# Side-chain changes in a minibinder against oligoribonuclease

A tryptophan, with its broad indole ring, is the most distinctive residue of this site on oligoribonuclease from Haemophilus ducreyi. The site also includes a short strand, several loops and a helix rich in charged side chains.

Target sequence: MNKLANQHLIWIDLEMTGLDPNQDRIIEIATIVTDKDLNILAKGPVLAVHQPNTLLSKMNEWCIKTHTANGLIERVKQSKLTERAAELQTLDFLKQWVMKGSSPICGNSVAQDKRFLYQYMPDLADYFHYRHLDVSTLKELARRWKPEILQQFSKKNSHLALDDIRESIEELKFYREHFIKLA

Starting binder, 81 residues: MSVLEYYFMEIAYKYLSKNLPEELKEEYLNKLGGDKFEEIFDEFENFRATNGYDDSNFEKYVKAFSKEYIKRAIKEYKKRQ

A model of the two together, with the target as the first chain:
């Protein structure tokens, strides 16, 4: 029981208003917990974080169109959650499934997510082990060492946090099957 | 999304929104931001490598790639007519 919780993996995705944590803010957070073999054990809350319209209007044209079309902008406007409240709900979920400090942050391009977490959700940032499980690293290796497999996997890229997490998990499973040699 | 992927999308989306023929905008803008994004970005990276890699001119390369992408989109559309 405790040994299994020590090997569970926290998958996370953030949606933000842009790239710069000093000017941009978190608008969605979702988490999924898997076991070490990538079986989904639990889906965390999918939380839209309220942000003022003045901040939302500063997003670039593509971000505004995308998040209007996928419904995230409306969820953000209607949400009553602050970044801290969303952090606490996420931590309450994670504490049921994963020992603090035992899981790396898992996902795609997670260094960017980690920058926002350090600034706006520091207790959640501290809940991870310091290492990263970044699926994009395997993509960079596959592009160089076995590029022929890249055409066999595609993502819809809906830019909703939960959907994007699920696609990251499936992408890692794809690399496990077609790129990584297990003895 | 990486920093380069974000800047690519910001520049390419704006360029395509302005310069694609109106009847092609919905289809090709959705491809750019959707399930074809990774394929399109990989094509851009190859384009940049074959045309003299220079990070200081990232926006210039994105615009040049976007011009070629529009030409290809128009050819594909005409073939379907």
């Amino acid at each position: 029981m405790n040994k299994l919780a020590n090997q569970h993996l926290i998958w996370i995705d953030l949606e933000m208003t842009g790239l710069d944590p000093n000017q941009d803010r978190i608008i969605e957070i979702a988490t999924i917990v898997t076991d070490k073999d990538l079986n989904i054990l639990a889906k965390g809350p999918v939380l839209a974080v309220h942000q003022p319209n003045t901040l939302l209007s500063k997003m670039n044209e593509w971000c505004i169109k995308t998040h209007t079309a996928n419904g995230l902008i409306e969820r953000v406007k209607q949400s009553k959650l602050t970044e801290r409240a969303a952090e606490l709900q996420t931590l309450d979920f994670l504490k049921q499934w994963v020992m603090k400090g035992s899981s790396p942050i898992c996902g795609n391009s997670v260094a960017q997510d980690k920058r926002f977490l350090y600034q706006y959700m520091p207790d959640l940032a501290d809940y991870f082990h310091y290492r990263h499980l970044d699926v994009s690293t395997l993509k960079e290796l596959a592009r160089r060492w076995k590029p022929e497999i890249l055409q066999q996997f595609s993502k819809k890229n809906s830019h909703l946090a939960l959907d994007d997490i699920r696609e990251s998990i499936e992408e890692l499973k794809f690399y496990r099957e077609h790129f990584i040699k297990l003895a | 999304m990486s920093v380069l992927e974000y800047y690519f999308m910001e520049i390419a989306y704006k360029y395509l929104s302005k310069n694609l023929p109106e009847e092609l905008k919905e289809e090709y803008l959705n491809k750019l931001g959707g399930d074809k994004f990774e394929e399109i970005f990989d094509e851009f990276e190859n384009f940049r490598a074959t045309n003299g890699y220079d990070d200081s001119n990232f926006e210039k390369y994105v615009k040049a790639f976007s011009k070629e992408y529009i030409k290809r989109a128009i050819k594909e559309y005409k073939k379907r007519q």

All structures and binding effects here were predicted by a model, so experiments might show otherwise. Each mutant was made from the running best, initially the starting binder, and compared with it.

## Ser2 to His, Val3 to Trp, Met9 to Phe, Ser17 to Arg

These changes enlarged side chains in the binder's opening loop and first helix. The start had no reliable pose, so the old residues had no assignable contacts. The predicted effect was negative. The mutant's placement was also uncertain, leaving the result unexplained, and the start was retained.

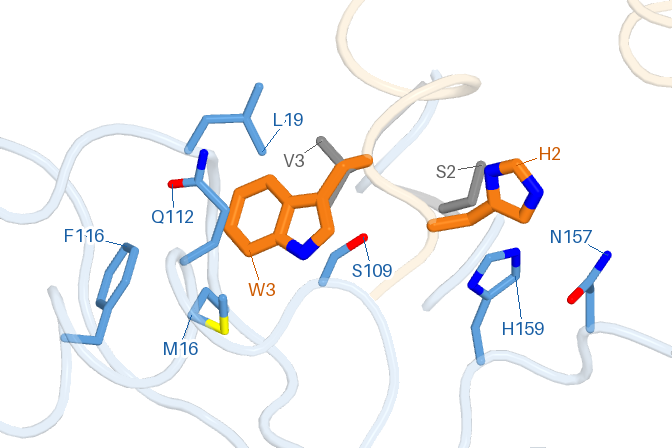
Val3 to Trp and Ser2 to His near target Leu19, Ser109 and Gln112, with the old binder laid onto the new pose, old side chains gray, new ones orange and target residues blue. In every panel, a dashed line is a polar contact in that particular model; some don't hold up in repeat predictions, and the text doesn't count them.

## Met9 to Gly, Asp55 to Tyr

The binder lost a side chain in its first helix and gained a ring in a loop; neither old residue had dependable contacts. This mutant came out far ahead in the prediction and became the running best. It had a defined pose, with Gly9 grazing target Trp62 and Tyr55 brushing target Glu140 and Arg144. Removing the methionine may have made room for the indole, although the two changes were not separated.

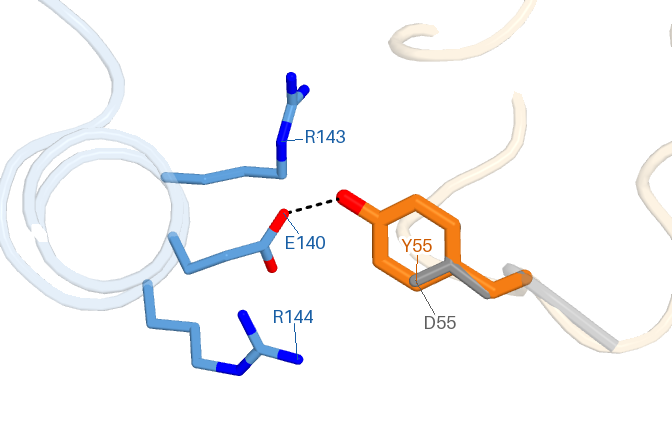
Asp55 to Tyr beside target Glu140, Arg143 and Arg144, with the old binder overlaid on the new pose.

## Ala49 to Ile

Ala49, in the binder's third helix, had no consistent partner. Isoleucine was predicted to be neutral and was not kept. It just reached target Arg143 and Leu150, probably burying too little surface to matter.

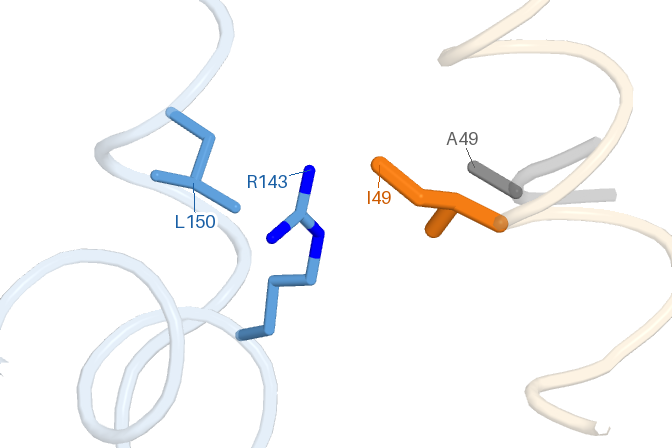
Ala49 to Ile near target Arg143 and Leu150.

## Gly33 to Val, Arg48 to Leu

Gly33, in the binder's second helix, lightly touched target Trp62, Lys65, Thr66 and Ala69, while Arg48, in the third, lay near the like charge of target Arg143. The mutant came out level in the prediction and was set aside. Val33 packed against target Lys65, which lost its hydrogen bond to binder Asn30, and Leu48 found no lasting contact. Gains, including new hydrogen bonds from binder Met1 and Glu5, may have balanced the loss.

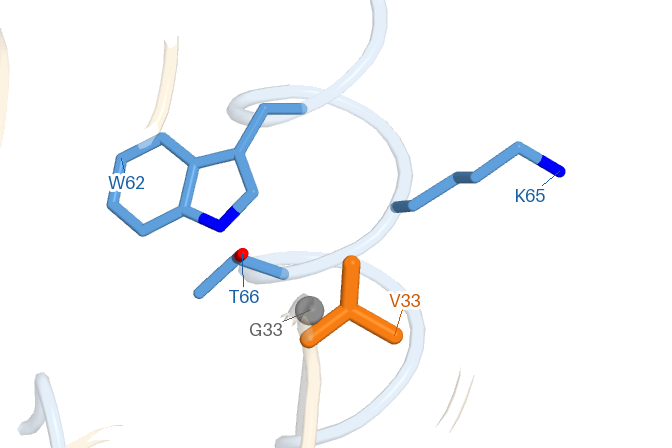
Gly33 to Val beside target Trp62, Lys65 and Thr66.

## Glu5 to Trp, Tyr6 to Phe, Gly33 to Ile, Tyr53 to Glu

In the binder's first helix, Glu5 grazed target Trp62 and Lys155, and Tyr6 rested on target Leu19, Trp62 and Cys63. Gly33 skimmed the Trp62 helix, and the binder's loop residue Tyr53 leaned on target Arg143. Together the changes were predicted to be deleterious and were dropped. Trp5, Phe6 and Ile33 all found packing partners, but Glu53 had none, despite a charge opposite to arginine's. Lost packing there may have contributed, though no change was isolated.

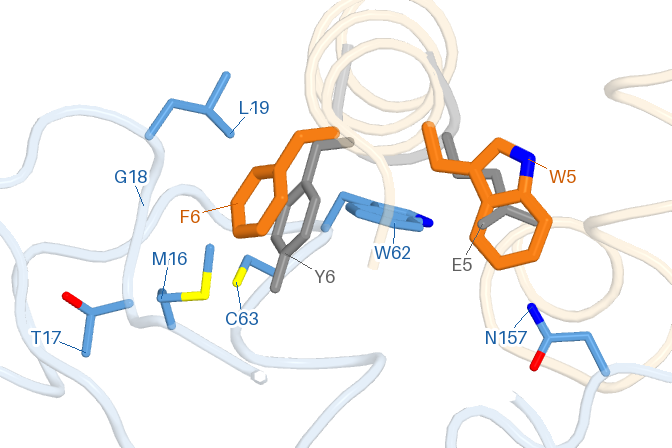
Tyr6 to Phe and Glu5 to Trp among target Gly18, Leu19, Trp62, Cys63 and Asn157.

## Gly33 to Val, Thr50 to Glu

Binder Gly33 lay lightly against the target's Trp62 helix, whereas Thr50, in the third helix, made no regular contact. The predicted effect was negligible, and the running best stood. Glu50 stayed off the target. Val33 again packed against target Lys65 as the hydrogen bond from binder Asn30 disappeared, suggesting a roughly even trade.

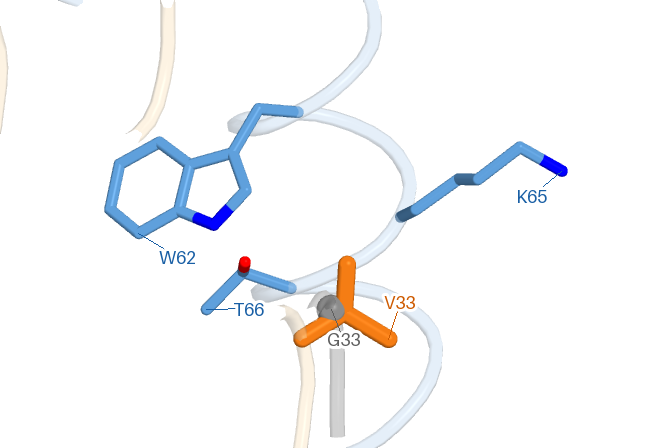
Gly33 to Val with target Trp62, Lys65 and Thr66.

## Asp35 to Gly, Lys36 to Glu, Asn46 to Ile, Tyr53 to Leu

In the binder's loops, Asp35 hydrogen-bonded through its backbone to target Asn157, and Tyr53 rested on target Arg143. In its third helix, Lys36 had no stable partner and Asn46 brushed target Gln151. The set was predicted to be neutral and was not adopted. The new residues touched the target faintly or not consistently, so the old contacts were perhaps dispensable.

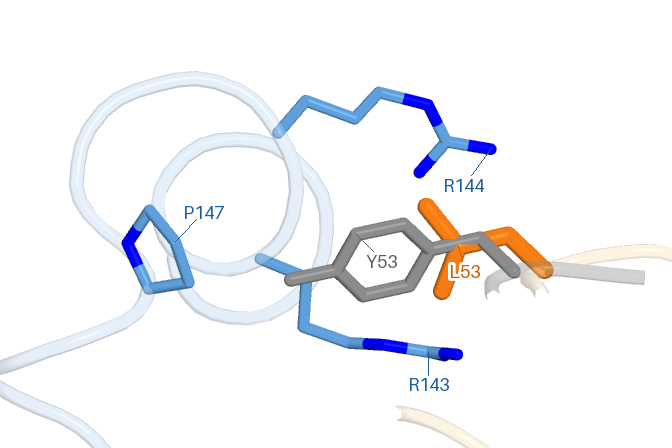
Tyr53 to Leu near target Arg143, Arg144 and Pro147.

## Gly9 to Met, Glu39 to Leu

Binder Gly9 just met target Trp62, and Glu39, in the third helix, just met target Asn157. The mutant came out far behind in the prediction and was discarded. It had no reliable pose even though Tyr55 remained. The restored methionine plausibly crowded the indole, but Leu39 could have shared the blame.

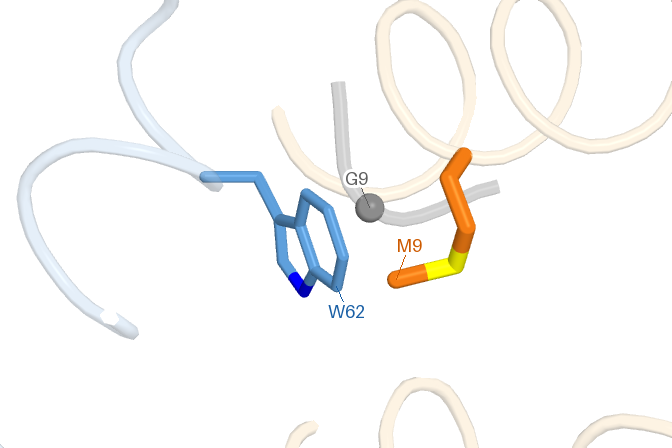
Gly9 to Met beside target Trp62.

## Met1 to Lys, Gly9 to Tyr, Tyr13 to Gln, Asp35 to Asn

Binder Met1, Gly9 and Tyr13 all bordered target Trp62, with Tyr13 also covering target Glu61 and Lys65. The backbones of Met1 and Asp35 bonded to target Glu15 and Asn157, respectively. The predicted effect was strongly negative, and nothing was kept. No dependable pose remained, perhaps because of bulk at position 9, lost nonpolar packing around the indole, or both.

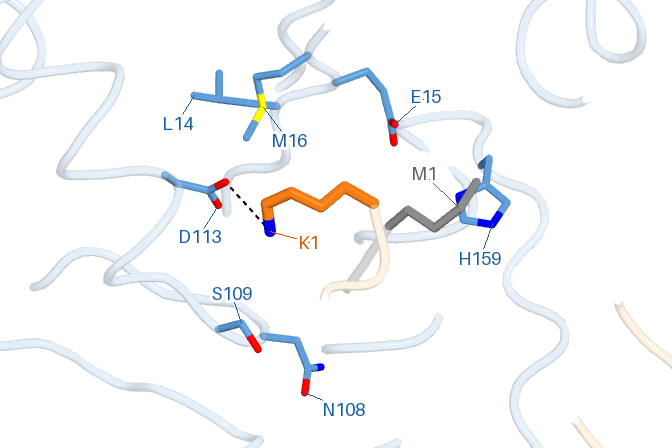
Met1 to Lys near target Leu14, Glu15 and Met16.

## Gly9 to Val, Leu29 to Tyr

Binder Gly9 sat at the edge of target Trp62, and Leu29, in the second helix, grazed target Lys65. The pair was predicted to be highly deleterious and was rejected. The binder could no longer be placed with confidence. Even valine may have been too large at position 9, though the tyrosine's share was unknown.

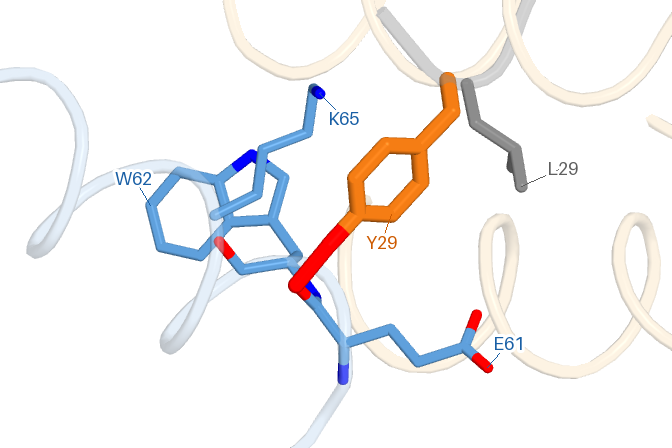
Leu29 to Tyr near target Glu61, Trp62 and Lys65, with the old binder superposed on the new pose.

## Tyr53 to Leu

Binder Tyr53, which lay against target Arg143, was changed alone. The prediction put the mutant about level with the running best, so tyrosine stayed. Leu53 packed against both Arg143 and Arg144 of the target, while binder Tyr6 lost its packing with target Cys63. Arginine has a nonpolar stem, which an aliphatic side chain could apparently cover about as well as a ring.

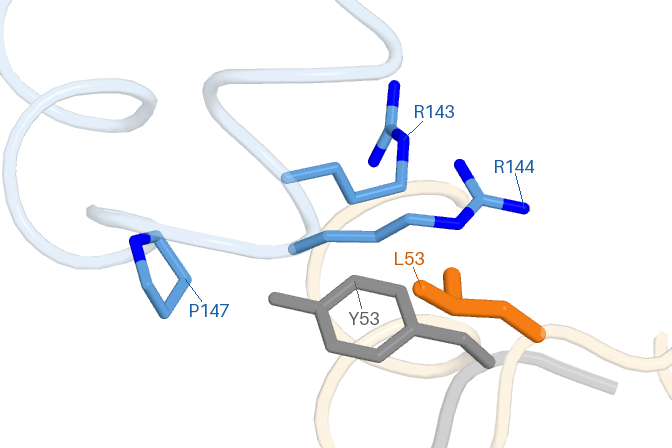
Tyr53 to Leu beside target Arg143, Arg144 and Pro147.

## Gly33 to Leu, Glu38 to Leu

Binder Gly33 skimmed the target's Trp62 helix, and Glu38, in the third helix, brushed target Lys155 and Asn157. The predicted effect was large and negative, so neither change survived. Leu33 packed against target Lys65, and Leu38 against target Lys155 and Asn157, adding a backbone hydrogen bond to the latter. Lys65 lost its bond to binder Asn30, and its packing with binder Tyr13 gave way to a hydrogen bond. The neutral Val33 mutants had also lost the Asn30 bond, so leucine's bulk at either position seemed a likelier cause.

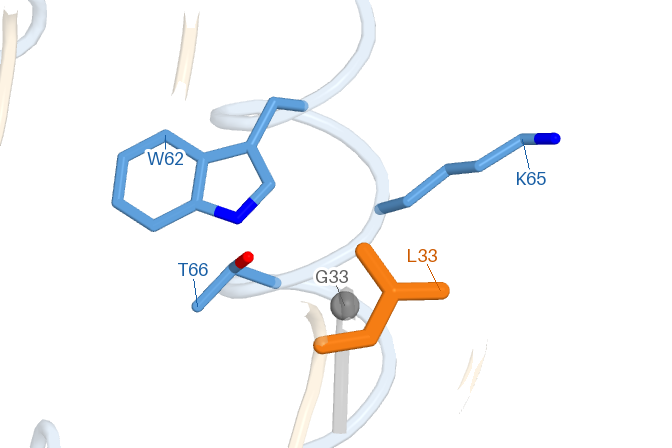
Gly33 to Leu beside target Trp62, Lys65 and Thr66.

## Gly9 to Ile, Glu39 to Asn

Binder Gly9 and Glu39 made glancing contacts with target Trp62 and Asn157, respectively. This mutant fell far behind in the prediction and was dropped. Its pose was uncertain. Polar and nonpolar replacements at position 39 had now accompanied the same outcome, pointing toward position 9 as the common cause.

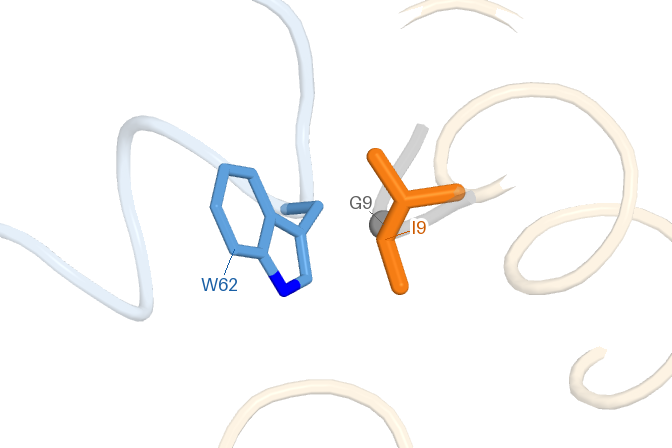
Gly9 to Ile next to target Trp62.

## Gly9 to Met, Gly33 to Ser, Phe37 to Ser, Glu45 to Ile

Both binder glycines grazed target Trp62. From the third helix, Phe37 packed against that indole, and Glu45 formed a salt bridge with target Arg143. The combination was predicted to be strongly deleterious and was not kept. The pose shifted: Met9 met target Trp62, Ser33 met target Thr66, Ser37 made only faint contacts, and Ile45 had no steady partner. Binder Glu38 gained salt bridges to target Lys139 and Lys155, apparently too little to offset the lost aromatic packing and original bridge.

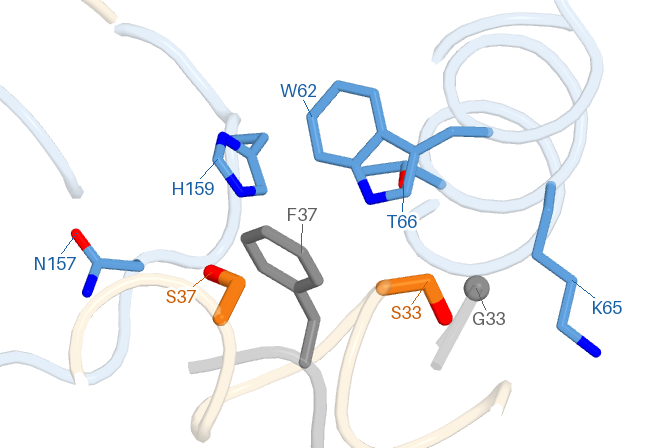
Gly33 to Ser and Phe37 to Ser among target Trp62, Thr66, Asn157 and His159.

## Tyr6 to Phe, Gly9 to Thr

Binder Tyr6 packed against target Leu19, Trp62 and Cys63, with Gly9 just reaching the indole. In the prediction the mutant came out far behind, leaving the running best in place. It lacked a trustworthy pose. Phe6 had been compatible with a defined pose earlier, making threonine the likelier culprit.

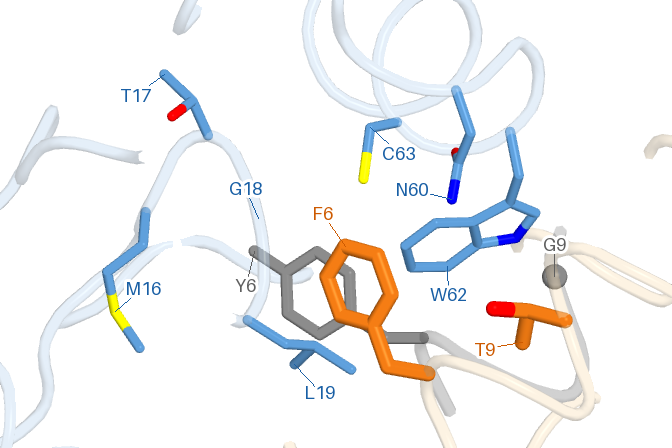
Tyr6 to Phe and Gly9 to Thr near target Leu19, Asn60, Trp62 and Cys63.

## Ser2 to Asp, Asp35 to Gly, Glu38 to Gly, Thr50 to Glu

Binder Ser2 lightly touched target Ser109, the Asp35 backbone bonded to target Asn157, Glu38 grazed target Lys155 and Asn157, and Thr50 had no regular partner. The predicted effect was positive, and all four changes entered the running best.

Asp2 hydrogen-bonded to target Ser109, and Gly38 made a backbone-to-backbone bond with target Lys156. Binder Met1 left the indole to pack against target Met16, its backbone bonding to target Asp13 and Leu14. Gly35 and Glu50 made no lasting contacts. The carboxylate may have anchored the binder's amino terminus while Gly38 allowed a closer approach, but no single change could be credited.

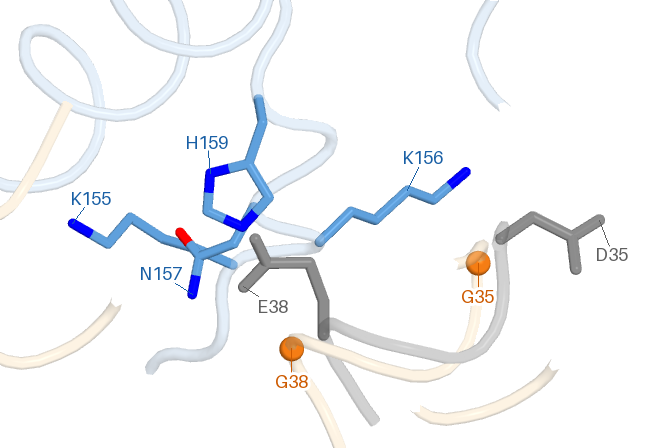
Glu38 to Gly and Asp35 to Gly beside target Lys155, Lys156, Asn157 and His159.

## Tyr53 to Leu

In the new running best, Tyr53 both packed against target Arg143 and hydrogen-bonded to its backbone. Leucine was predicted to be slightly beneficial and was carried forward. It gave up the hydrogen bond but covered target Arg143 and Arg144. Similar packing had been neutral earlier, so the small advantage may have depended on the surrounding sequence.

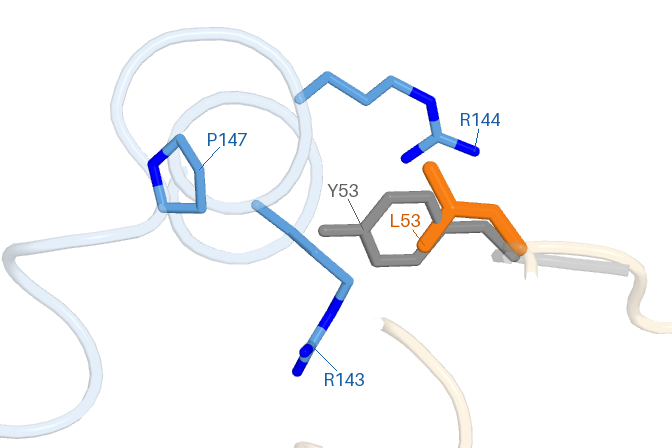
Tyr53 to Leu with target Arg143, Arg144 and Pro147.

## Phe37 to Ile, Asp42 to Asn

In the binder's third helix, Phe37 now spanned target Trp62, Asn157 and His159, while Asp42 brushed target Phe153, Ser154 and Lys155. The mutant came out behind in the prediction and was not adopted. Ile37 kept two partners but lost His159, Asn42 made only light contacts, and binder Asp2 lost its bond to target Ser109. Isoleucine probably lacked the ring's reach, although removing an acid near a lysine could also have mattered.

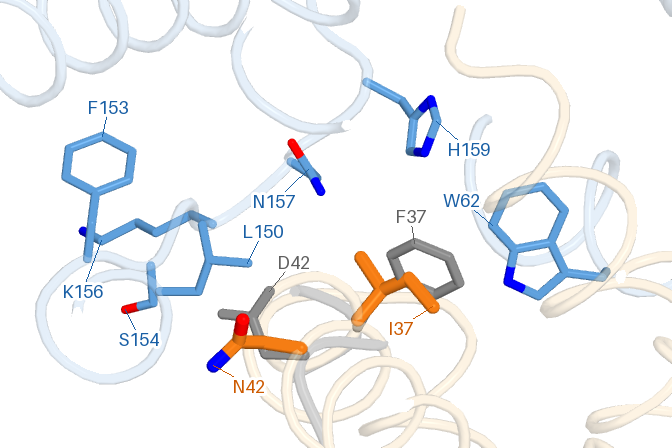
Phe37 to Ile and Asp42 to Asn among target Trp62, Phe153, Ser154, Asn157 and His159.

## The best design and what the predictions favored

The overall best combined Ser2 to Asp, Met9 to Gly, Asp35 to Gly, Glu38 to Gly, Thr50 to Glu, Tyr53 to Leu and Asp55 to Tyr. It came out far ahead of the start in the prediction, with a confidently modelled interface.

Final sequence: MDVLEYYFGEIAYKYLSKNLPEELKEEYLNKLGGGKFGEIFDEFENFRAENGLDYSNFEKYVKAFSKEYIKRAIKEYKKRQ

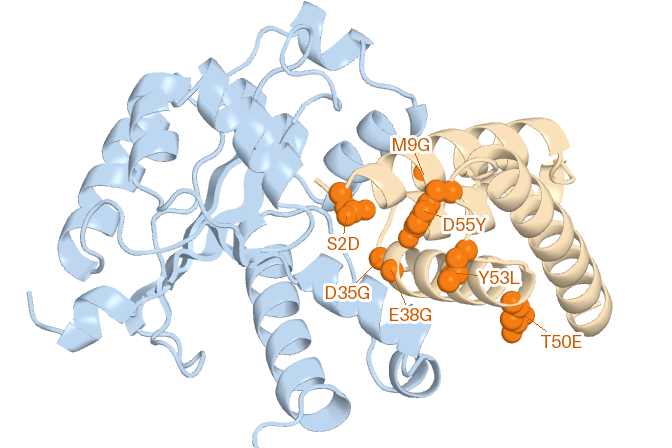
The whole final complex, with the target pale blue, the binder pale orange and side chains that differ from the start as orange spheres.

Above all, the predictions favored room for target Trp62, with glycine at binder position 9 and the aromatic Tyr13 and Phe37 packed around the indole. At the binder's amino terminus, the favored design set Met1, Val3, Tyr6 and Tyr7 against target Leu19, with a hydrogen-bond acceptor, Asp2, facing target Ser109. Binder Gly38 met the backbone of target Lys156.

Along the target's charged helix, the acidic binder residue Glu45 paired with Lys139 and Arg143. Leucine or tyrosine at binder position 53 supplied packing there, and binder Tyr55 hydrogen-bonded to target Glu140. Most of these contacts were never tested singly.

The clearest thing to avoid was a side chain at binder position 9: every mutant that replaced the glycine, whether with Met, Tyr, Val, Ile or Thr, was predicted to be far worse, though always alongside other changes. More tentatively, the predictions disfavored leucines together at positions 33 and 38, loss of the ring at 37, and glutamate at 53.